Lecture Notes: Designing a Minibinder Against a Thioesterase II Family Protein

The target is a thioesterase II family protein from Streptomyces.

Target sequence: MTRYLRRGGPRHDGRLRMFCFPYAGGGASAYAGWQRWLGTGIEVLPVQLPGREGRMTEPRFTDLPALVADLDRELGEELDHPHVLFGHSMGALIAFALAQHRRARGERLPLALLLGAHHGRGHV

Starting binder sequence: MKIELLKESENYVVEKPSKSNDFVFVFDKKELSEEEAISLIIKVAKAKEKDPKFSKSKINSAEELEELLFELIEKE

The two are predicted to dock like this:
């Protein structure tokens, strides 16, 4: 059991898995209710990062490659099953970098990347 | 909802909903049919649209995300 996922997930019932990465100010709870909205055909698995919510006492990563390496180490077994990665804002960068990290290592890739970004040509 | 094709390679397709400026979908053509991918992208886009937490979220740069997506495809 990894600290990146809630207790009880994944359910190992053959469903496609959707790992959801939070935006910078959020935690896994940002995806509360998504399982209901997306239905029963996909298992929604919100990811909890260090420095958020129940992991508030753990230091945040300040280096994206380091975070991605830790995610791959801790979630790798669960990512070896059919899955998709979802991320919004910072979470999109994490999802993309994780897929790229796994591709470079010859590991299983997600079937899809679902990446949300705020529309805007400037910063902030 | 209409889906706009952004890029297609031997193994991957990059698409987005036409009126959604902040949502891109990349999928493995061999593992996921286009119909299944479109259904999933629509469901996720609607969930995101209905959730006030995501309607107020901020991102550093949409251009940065697009560049990262195309780097993934170019390595193919």
């Amino acid at each position: 059991m990894t600290r990146y996922l809630r207790r009880g997930g994944p359910r190992h019932d053959g469903r496609l898995r959707m790992f959801c990465f939070p935006y910078a100010g959020g935690g896994a709870s940002a995806y509360a209710g998504w399982q209901r909205w997306l239905g029963t055909g996909i298992e929604v698995l919100p990811v909890q990062l260090p420095g958020r919510e129940g992991r508030m006492t753990e230091p945040r990563f300040t280096d994206l490659p380091a975070l991605v390496a830790d995610l791959d180490r801790e979630l790798g077994e669960e990512l070896d099953h059919p899955h998709v990665l979802f991320g919004h804002s910072m979470g999109a960068l994490i999802a993309f970098a994780l897929a790229q990290h796994r591709r470079a290592r010859g590991e299983r890739l997600p079937l899809a990347l679902l990446l949300g970004a705020h529309h805007g040509r400037g910063h902030v | 909802m209409k889906i706009e094709l952004l890029k297609e390679s031997e193994n991957y397709v990059v698409e987005k909903p036409s009126k959604s400026n902040d949502f891109v979908f990349v999928f493995d053509k061999k593992e996921l049919s286009e119909e299944e991918a479109i259904s999933l992208i629509i469901k996720v886009a609607k969930a995101k649209e209905k959730d006030p937490k995501f309607s107020k979220s901020k991102i550093n740069s949409a251009e940065e995300l697009e560049e990262l997506l195309f780097e993934l495809i170019e390595k193919e």

All structures and binding outcomes below were computed, the outcomes being estimated from predicted interface scores, and nothing has been measured in the laboratory.

1. The first mutant carried N21A, in a binder loop just before strand 3. It scored level with the running best, here the starting design, which was kept. Asn21 had no steady contact with the target, and neither did Ala21. Small shifts appeared elsewhere, such as the binder's Leu32 settling against the target's Leu111. An exchange at a position that touches nothing would be expected to matter little.

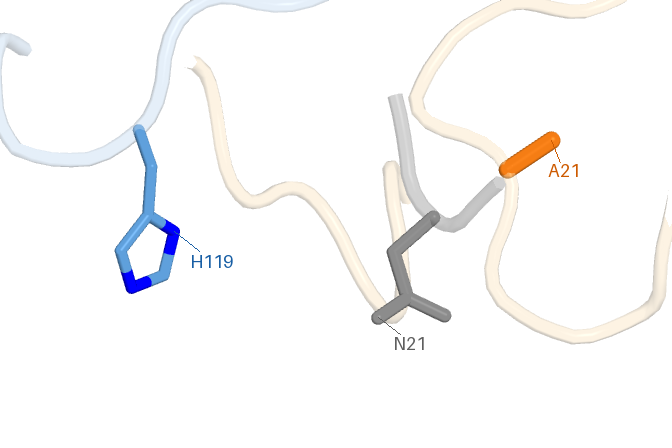
Close-up of N21A, with the old side chain in gray, the new one in orange and the target's His119 in blue. Only one of the repeated predictions is pictured each time, with dashes for its possible hydrogen bonds; the text follows the consensus of the predictions, so the two can differ.

2. The next mutant paired E31D with K53F, both in binder loops. Its predicted binding was far weaker than that of the running best, which stayed unchanged. Glu31 had lain against the target's Leu111, and Lys53 against its Ala30. The mutant's pose was too uncertain for its new contacts to be read. Phe53 gave up a positive charge and Asp31 shortened an acidic side chain, but the pair was tested together, so neither edit can be blamed alone.

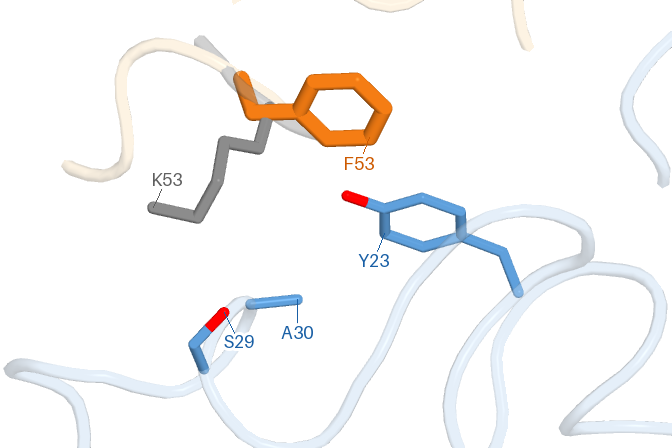
Close-up of K53F beside the target's Tyr23, Ser29 and Ala30.

3. S20E changed a binder loop residue near the start of strand 3. The edit was predicted to impair binding, and the running best was retained. Ser20 had no steady contact with the target, and the mutant's pose could not be trusted in detail. Glu20 is larger and negatively charged, but the contacts do not explain the loss.

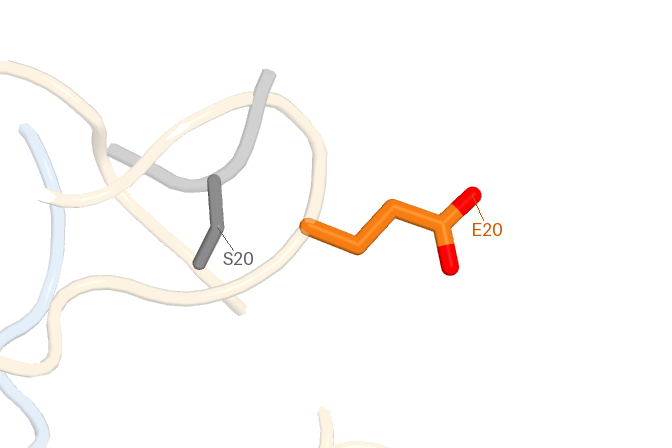
Close-up of S20E, with the mutant laid onto the earlier design's pose and no target residue close enough to be drawn.

4. D22K reversed a charge at the edge of the binder's strand 3. It scored far below the running best, so the edit was dropped. Asp22 had packed against the target's Ala117 and paired with it backbone to backbone. No reliable pose emerged with Lys22, so the fate of that pairing is unknown. The swap from negative to positive may have been unwelcome here.

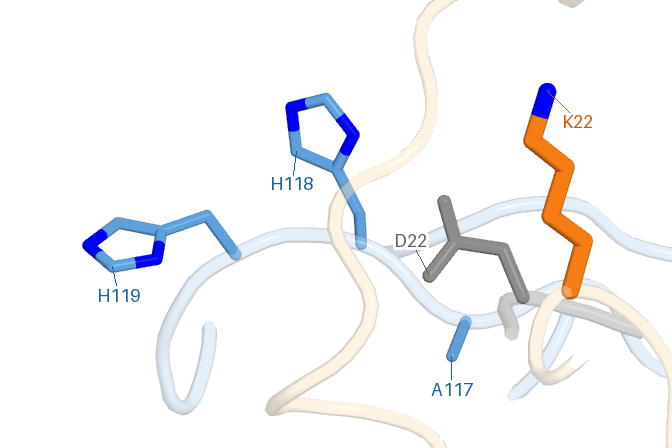
Close-up of D22K beside the target's Ala117, His118 and His119.

5. A47V enlarged a small side chain on the binder's helix 1. The mutant was superior by the score and became the running best, carrying A47V forward. Ala47 had rested against the target's Trp34 and Trp37; Val47 kept both and added Leu38. Nearby, the binder's Val44 and Lys48 loosened from Trp34, while Lys53 gained a hydrogen bond to the backbone of Ala30. The likely benefit was a larger nonpolar side chain against a nonpolar patch.

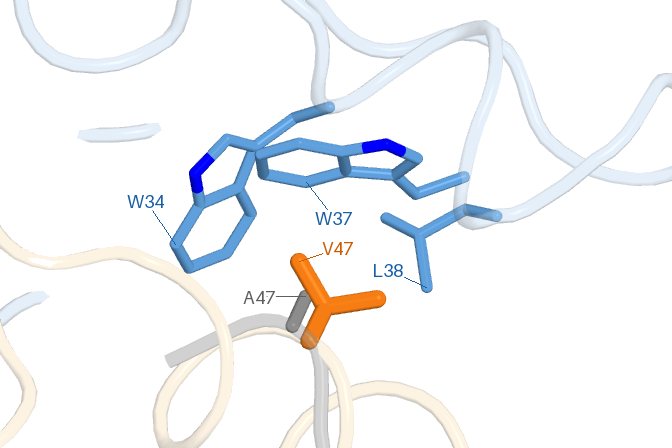
Close-up of A47V beside the target's Trp34, Trp37 and Leu38.

6. E31I replaced an acidic loop residue with a nonpolar one. Predicted binding was weaker, and the running best held. Glu31 had formed a salt bridge with the target's Arg108 while lying against Leu111. Ile31 kept only the Leu111 contact. Elsewhere, Phe23 left Phe86, and Asp28 lost its backbone pairing with Leu111. Losing the negative charge opposite an arginine probably contributed.

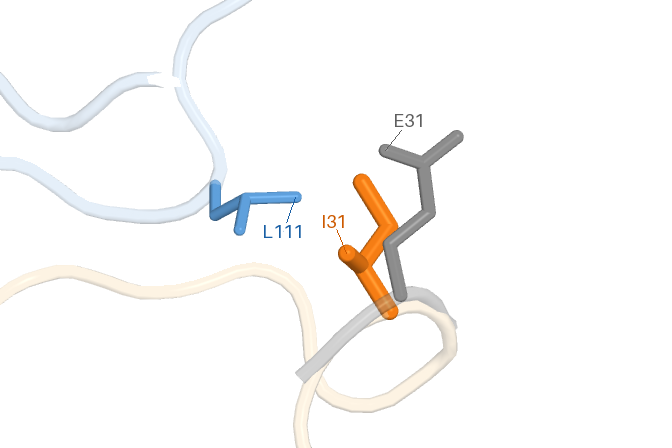
Close-up of E31I beside the target's Leu111, with the old binder laid onto the new pose.

7. Y12R put a positive charge on the binder's strand 2. The mutant was far inferior by the score, and Tyr12 was kept. Tyr12 had made only a slight contact with the target's Leu109, and the pose with Arg12 was too unsure to interpret. A charged side chain may suit this spot beside a leucine less well than an aromatic one.

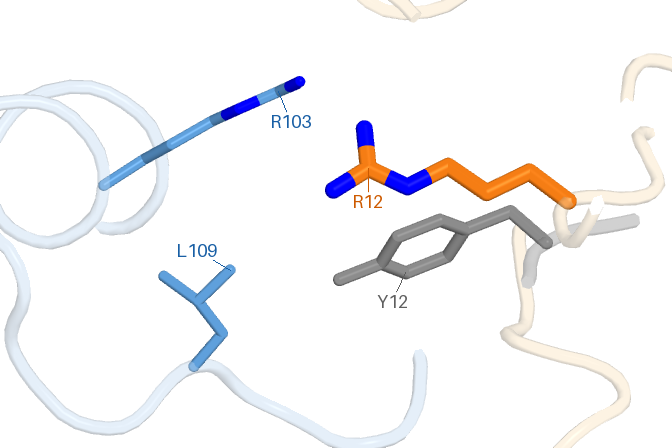
Close-up of Y12R beside the target's Arg103 and Leu109.

8. This mutant combined D51F, in the loop after helix 1, with K75V, near the binder's C-terminus. Together they were predicted to diminish binding, and neither was carried forward. Asp51 had hydrogen-bonded to the target's Trp34 and touched Trp37. Phe51 packed on Gly33, Trp34 and Trp37 but lost the hydrogen bond. Val75 moved onto Arg103, where Lys75 had only brushed Gln100. Lys53 also let go of Ala30. Extra packing evidently did not make up for what was lost, though the two edits cannot be separated.

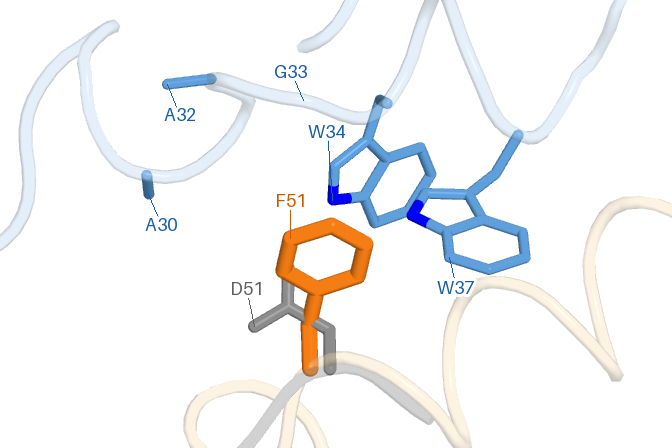
Close-up of D51F beside the target's Ala30, Ala32, Gly33, Trp34 and Trp37.

9. V26A trimmed a side chain in the middle of the binder's strand 3. It was predicted to boost binding by a large margin, and the running best now held A47V and V26A. The backbone pairing with the target's Leu113 survived. On helix 2, Leu69 newly packed on Leu113, and the backbone of Leu72 bonded to Arg103. The smaller alanine may have left room for Leu69, though these contacts seem modest for so large a gain.

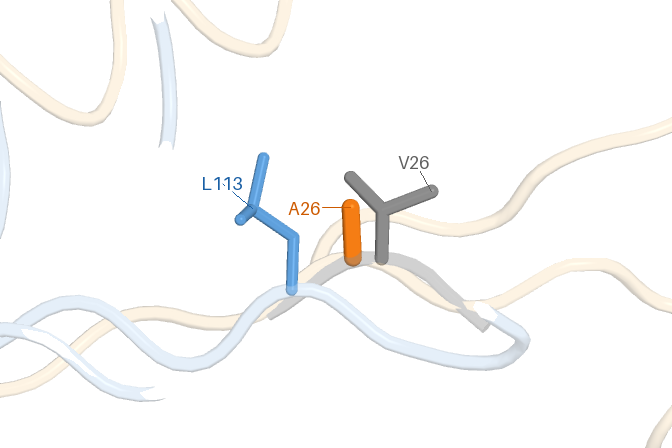
Close-up of V26A beside the target's Leu113.

10. F54I exchanged an aromatic loop residue for a smaller aliphatic one. The mutant scored below the running best, which was left alone. Phe54 had sat among the target's Tyr23, Ala30, Tyr31, Trp34 and His88, whereas Ile54 reached only Tyr23 and His88. A new hydrogen bond from Ser57 to His88 did not offset this. The pocket appears to favor the size of a phenylalanine.

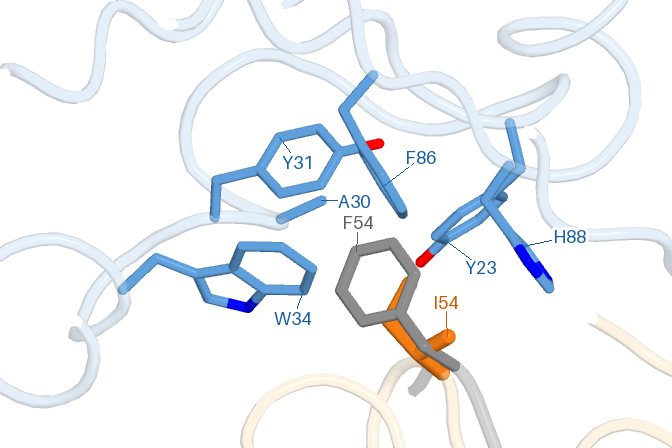
Close-up of F54I beside the target's Tyr23, Ala30, Tyr31, Trp34, Phe86 and His88.

11. F23P, on strand 3, came together with S61L, in a loop. Predicted binding was much weaker, and both edits were set aside. Phe23 had packed on the target's Phe86, Leu114 and Leu115; Pro23 kept only Leu114. Leu61 did pack more firmly on Ala117 and His118 than Ser61 had. The neighboring Asp22 lost its backbone pairing with Ala117. Proline has no backbone N-H to offer and is a poor fit for most strands, a plausible cause, but the double change leaves the blame unsettled.

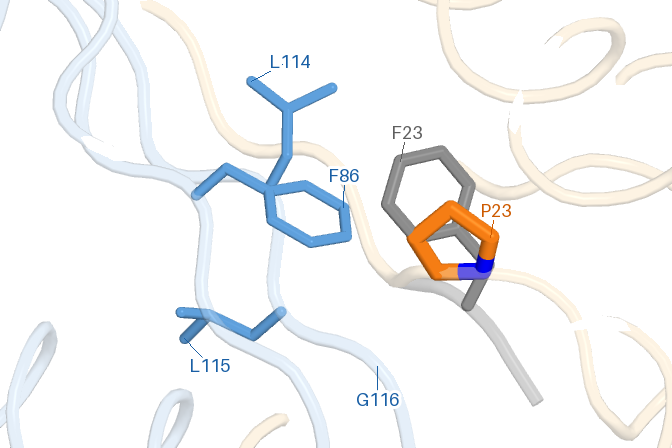
Close-up of F23P beside the target's Phe86, Leu114, Leu115 and Gly116.

12. K50I and D51S altered neighbors at the end of the binder's helix 1. The pair scored far below the running best, which did not change. Ile50 still packed on the target's Trp37, as Lys50 had. Ser51 kept the hydrogen bond to Trp34 but lost touch with Trp37, and Lys53 lost its bond to the backbone of Ala30. Both edits removed a charge, which may have mattered, but their shares cannot be told apart.

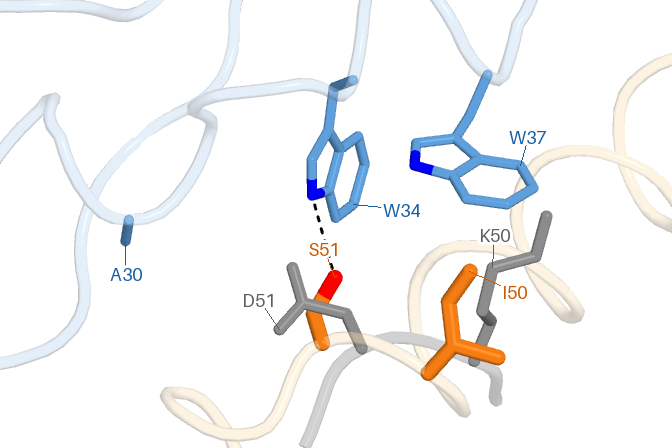
Close-up of K50I and D51S beside the target's Ala30, Trp34 and Trp37.

13. K48N shortened a helix 1 side chain and removed its charge. This edit was predicted to impair binding severely, so Lys48 remained. Lys48 had only light contact with the target's Trp34, Phe86, His88 and Gly116, and Asn48 kept all but the last. Such small differences do not account for the size of the drop; the missing positive charge is one possible factor.

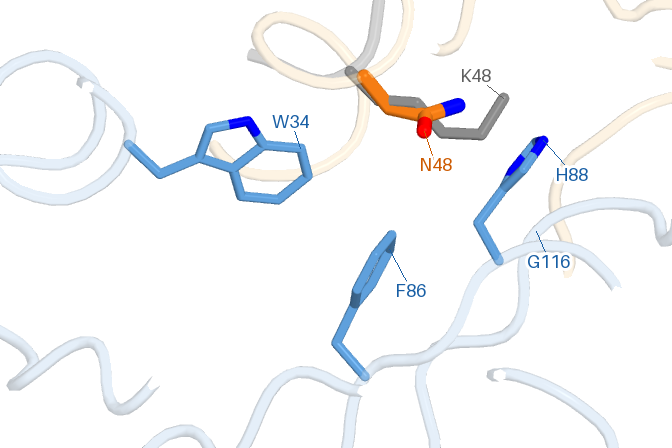
Close-up of K48N beside the target's Trp34, Phe86, His88 and Gly116.

14. L69E placed an acid on the binder's helix 2. The mutant was far inferior by the score, and the running best stood. Leu69 had packed on the target's Leu113 and Leu115, while Glu69 made no steady contact. The backbone bond from Leu72 to Arg103 also vanished. A negative charge among leucines probably explains much of this.

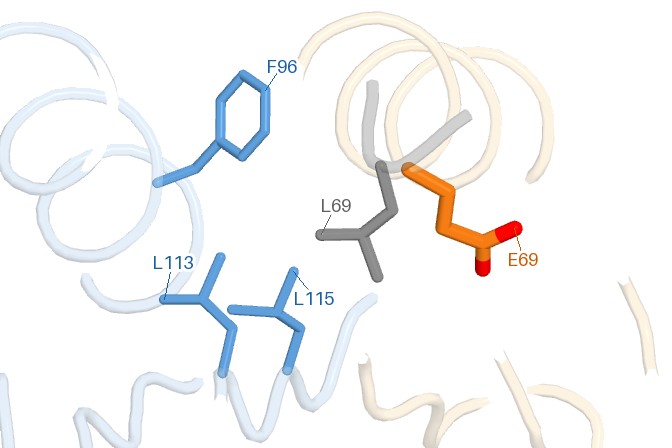
Close-up of L69E beside the target's Phe96, Leu113 and Leu115.

15. V24L, on strand 3, was joined by K48I, on helix 1. The combination was predicted to weaken binding, and neither edit was kept. Leu24 preserved the backbone pairing with the target's Leu115. Ile48 packed more closely on Trp34 and Phe86 than Lys48 had, but Phe54 left Ala30 and Leu69 left Leu113. Either edit could have caused these shifts.

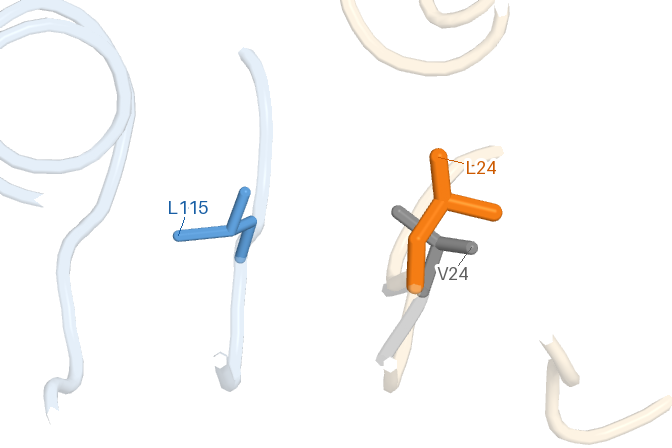
Close-up of V24L beside the target's Leu115.

16. K48H tried an aromatic ring at the same helix 1 position. It scored worse than the running best, and Lys48 stayed. His48 packed on the target's Trp34, Phe86 and His88 and hydrogen-bonded to His88, more contact than Lys48 had made. Nearby, Lys50 left Trp37 and Lys53 left Tyr23. Local contacts therefore do not explain the result, though histidine, usually uncharged at neutral pH, also gives up most of lysine's charge.

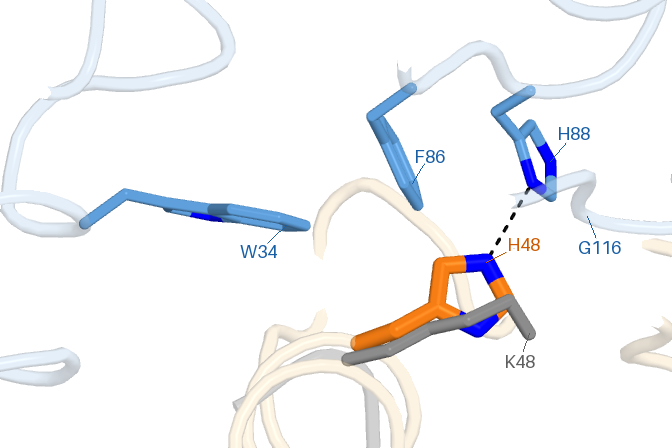
Close-up of K48H beside the target's Trp34, Phe86, His88 and Gly116.

17. D51E lengthened the acid after helix 1 without changing its charge. Predicted binding was weaker, and Asp51 was retained. The hydrogen bond to the target's Trp34 and the packing on Trp37 gave way to a glancing touch on Trp34. Val47 also left Leu38, and Lys53 lost its bond to the backbone of Ala30. With charge unchanged, the longer side chain seems the likeliest problem.

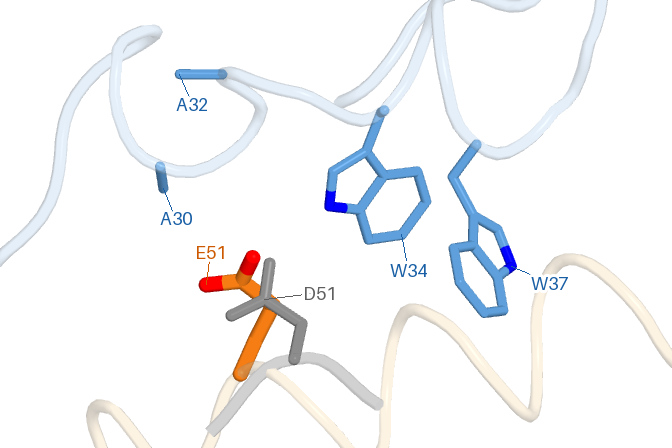
Close-up of D51E beside the target's Ala30, Ala32, Trp34 and Trp37.

18. L72Q brought a polar side chain to helix 2. By the score it was on a par with the running best, which was kept. Gln72 still packed on the target's Phe96 and Gln100, and its side chain bonded to Gln100, but the backbone bond to Arg103 was gone. Glu76 gained a salt bridge with Arg103, while Leu69 left Leu113. These gains and losses may roughly have cancelled.

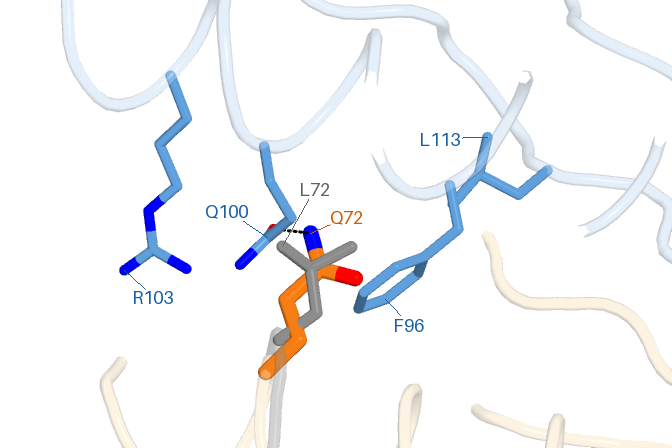
Close-up of L72Q beside the target's Phe96, Gln100, Arg103 and Leu113.

19. Y12W, on strand 2, was combined with L72Y, on helix 2. The double mutant was predicted to improve binding, and both edits entered the running best. Trp12 made only light contact with the target's Arg103, Pro110 and Leu111. Tyr72 packed on Phe96, Ala99, Gln100, Arg103 and Leu113, and kept the backbone bond to Arg103. The larger aromatic at 72 offers the clearer explanation, but the edits were not tested separately.

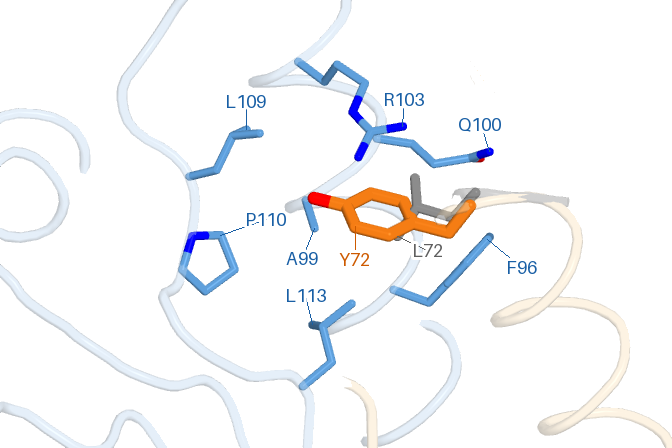
Close-up of L72Y beside the target's Phe96, Ala99, Gln100, Arg103, Leu109, Pro110 and Leu113.

The overall best design is this last mutant, with Y12W, V26A, A47V and L72Y. Its predicted binding is far stronger than that of the starting design.

Final binder sequence: MKIELLKESENWVVEKPSKSNDFVFAFDKKELSEEEAISLIIKVAKVKEKDPKFSKSKINSAEELEELLFEYIEKE

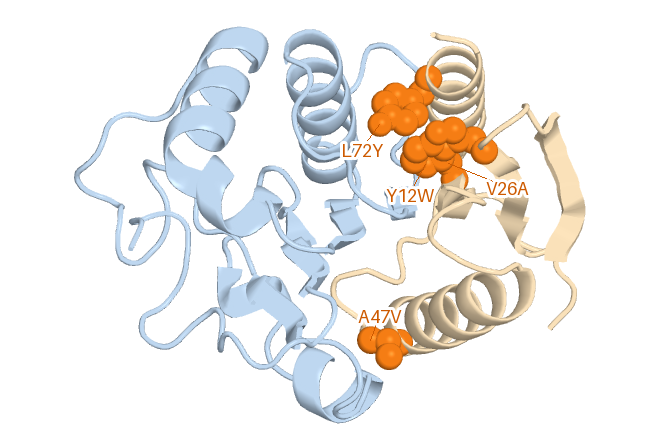
The whole final complex, with the target in pale blue, the binder in pale orange and the side chains that differ from the start as orange spheres.

What this target wants from a binder, as far as the predictions show, is a paired strand flanked by two nonpolar helix faces. Strand 3 of the binder, residues 22 to 28, pairs with the target's backbone between Leu111 and Ala117. The predictions favor Asp over Lys at 22 and a small Ala at 26. They also favor keeping Phe23, though its replacement by proline was tested only alongside another edit.

On helix 1, position 47 calls for a modest nonpolar side chain such as Val against Trp34, Trp37 and Leu38. Lys48 is best left alone: Asn and His each scored worse, as did Ile in a pair, even where contacts grew. Asp51 also looks well suited to its place by Trp34. Glu was worse alone, and Phe and Ser were worse in pairs. In the loop beyond, position 54 wants a full-sized aromatic such as Phe.

On helix 2, position 69 needs a nonpolar side chain like Leu and should not carry an acid. Position 72 tolerates Leu or Gln, and Tyr looks promising beside Phe96 and Arg103, although it was tested only with Y12W. At position 12, an aromatic is favored over Arg. Near Arg108, the acid at 31 is worth keeping.

The broader lesson is to match size and polarity to each site, to avoid stray charges among the leucines, and not to assume that more contacts mean stronger predicted binding.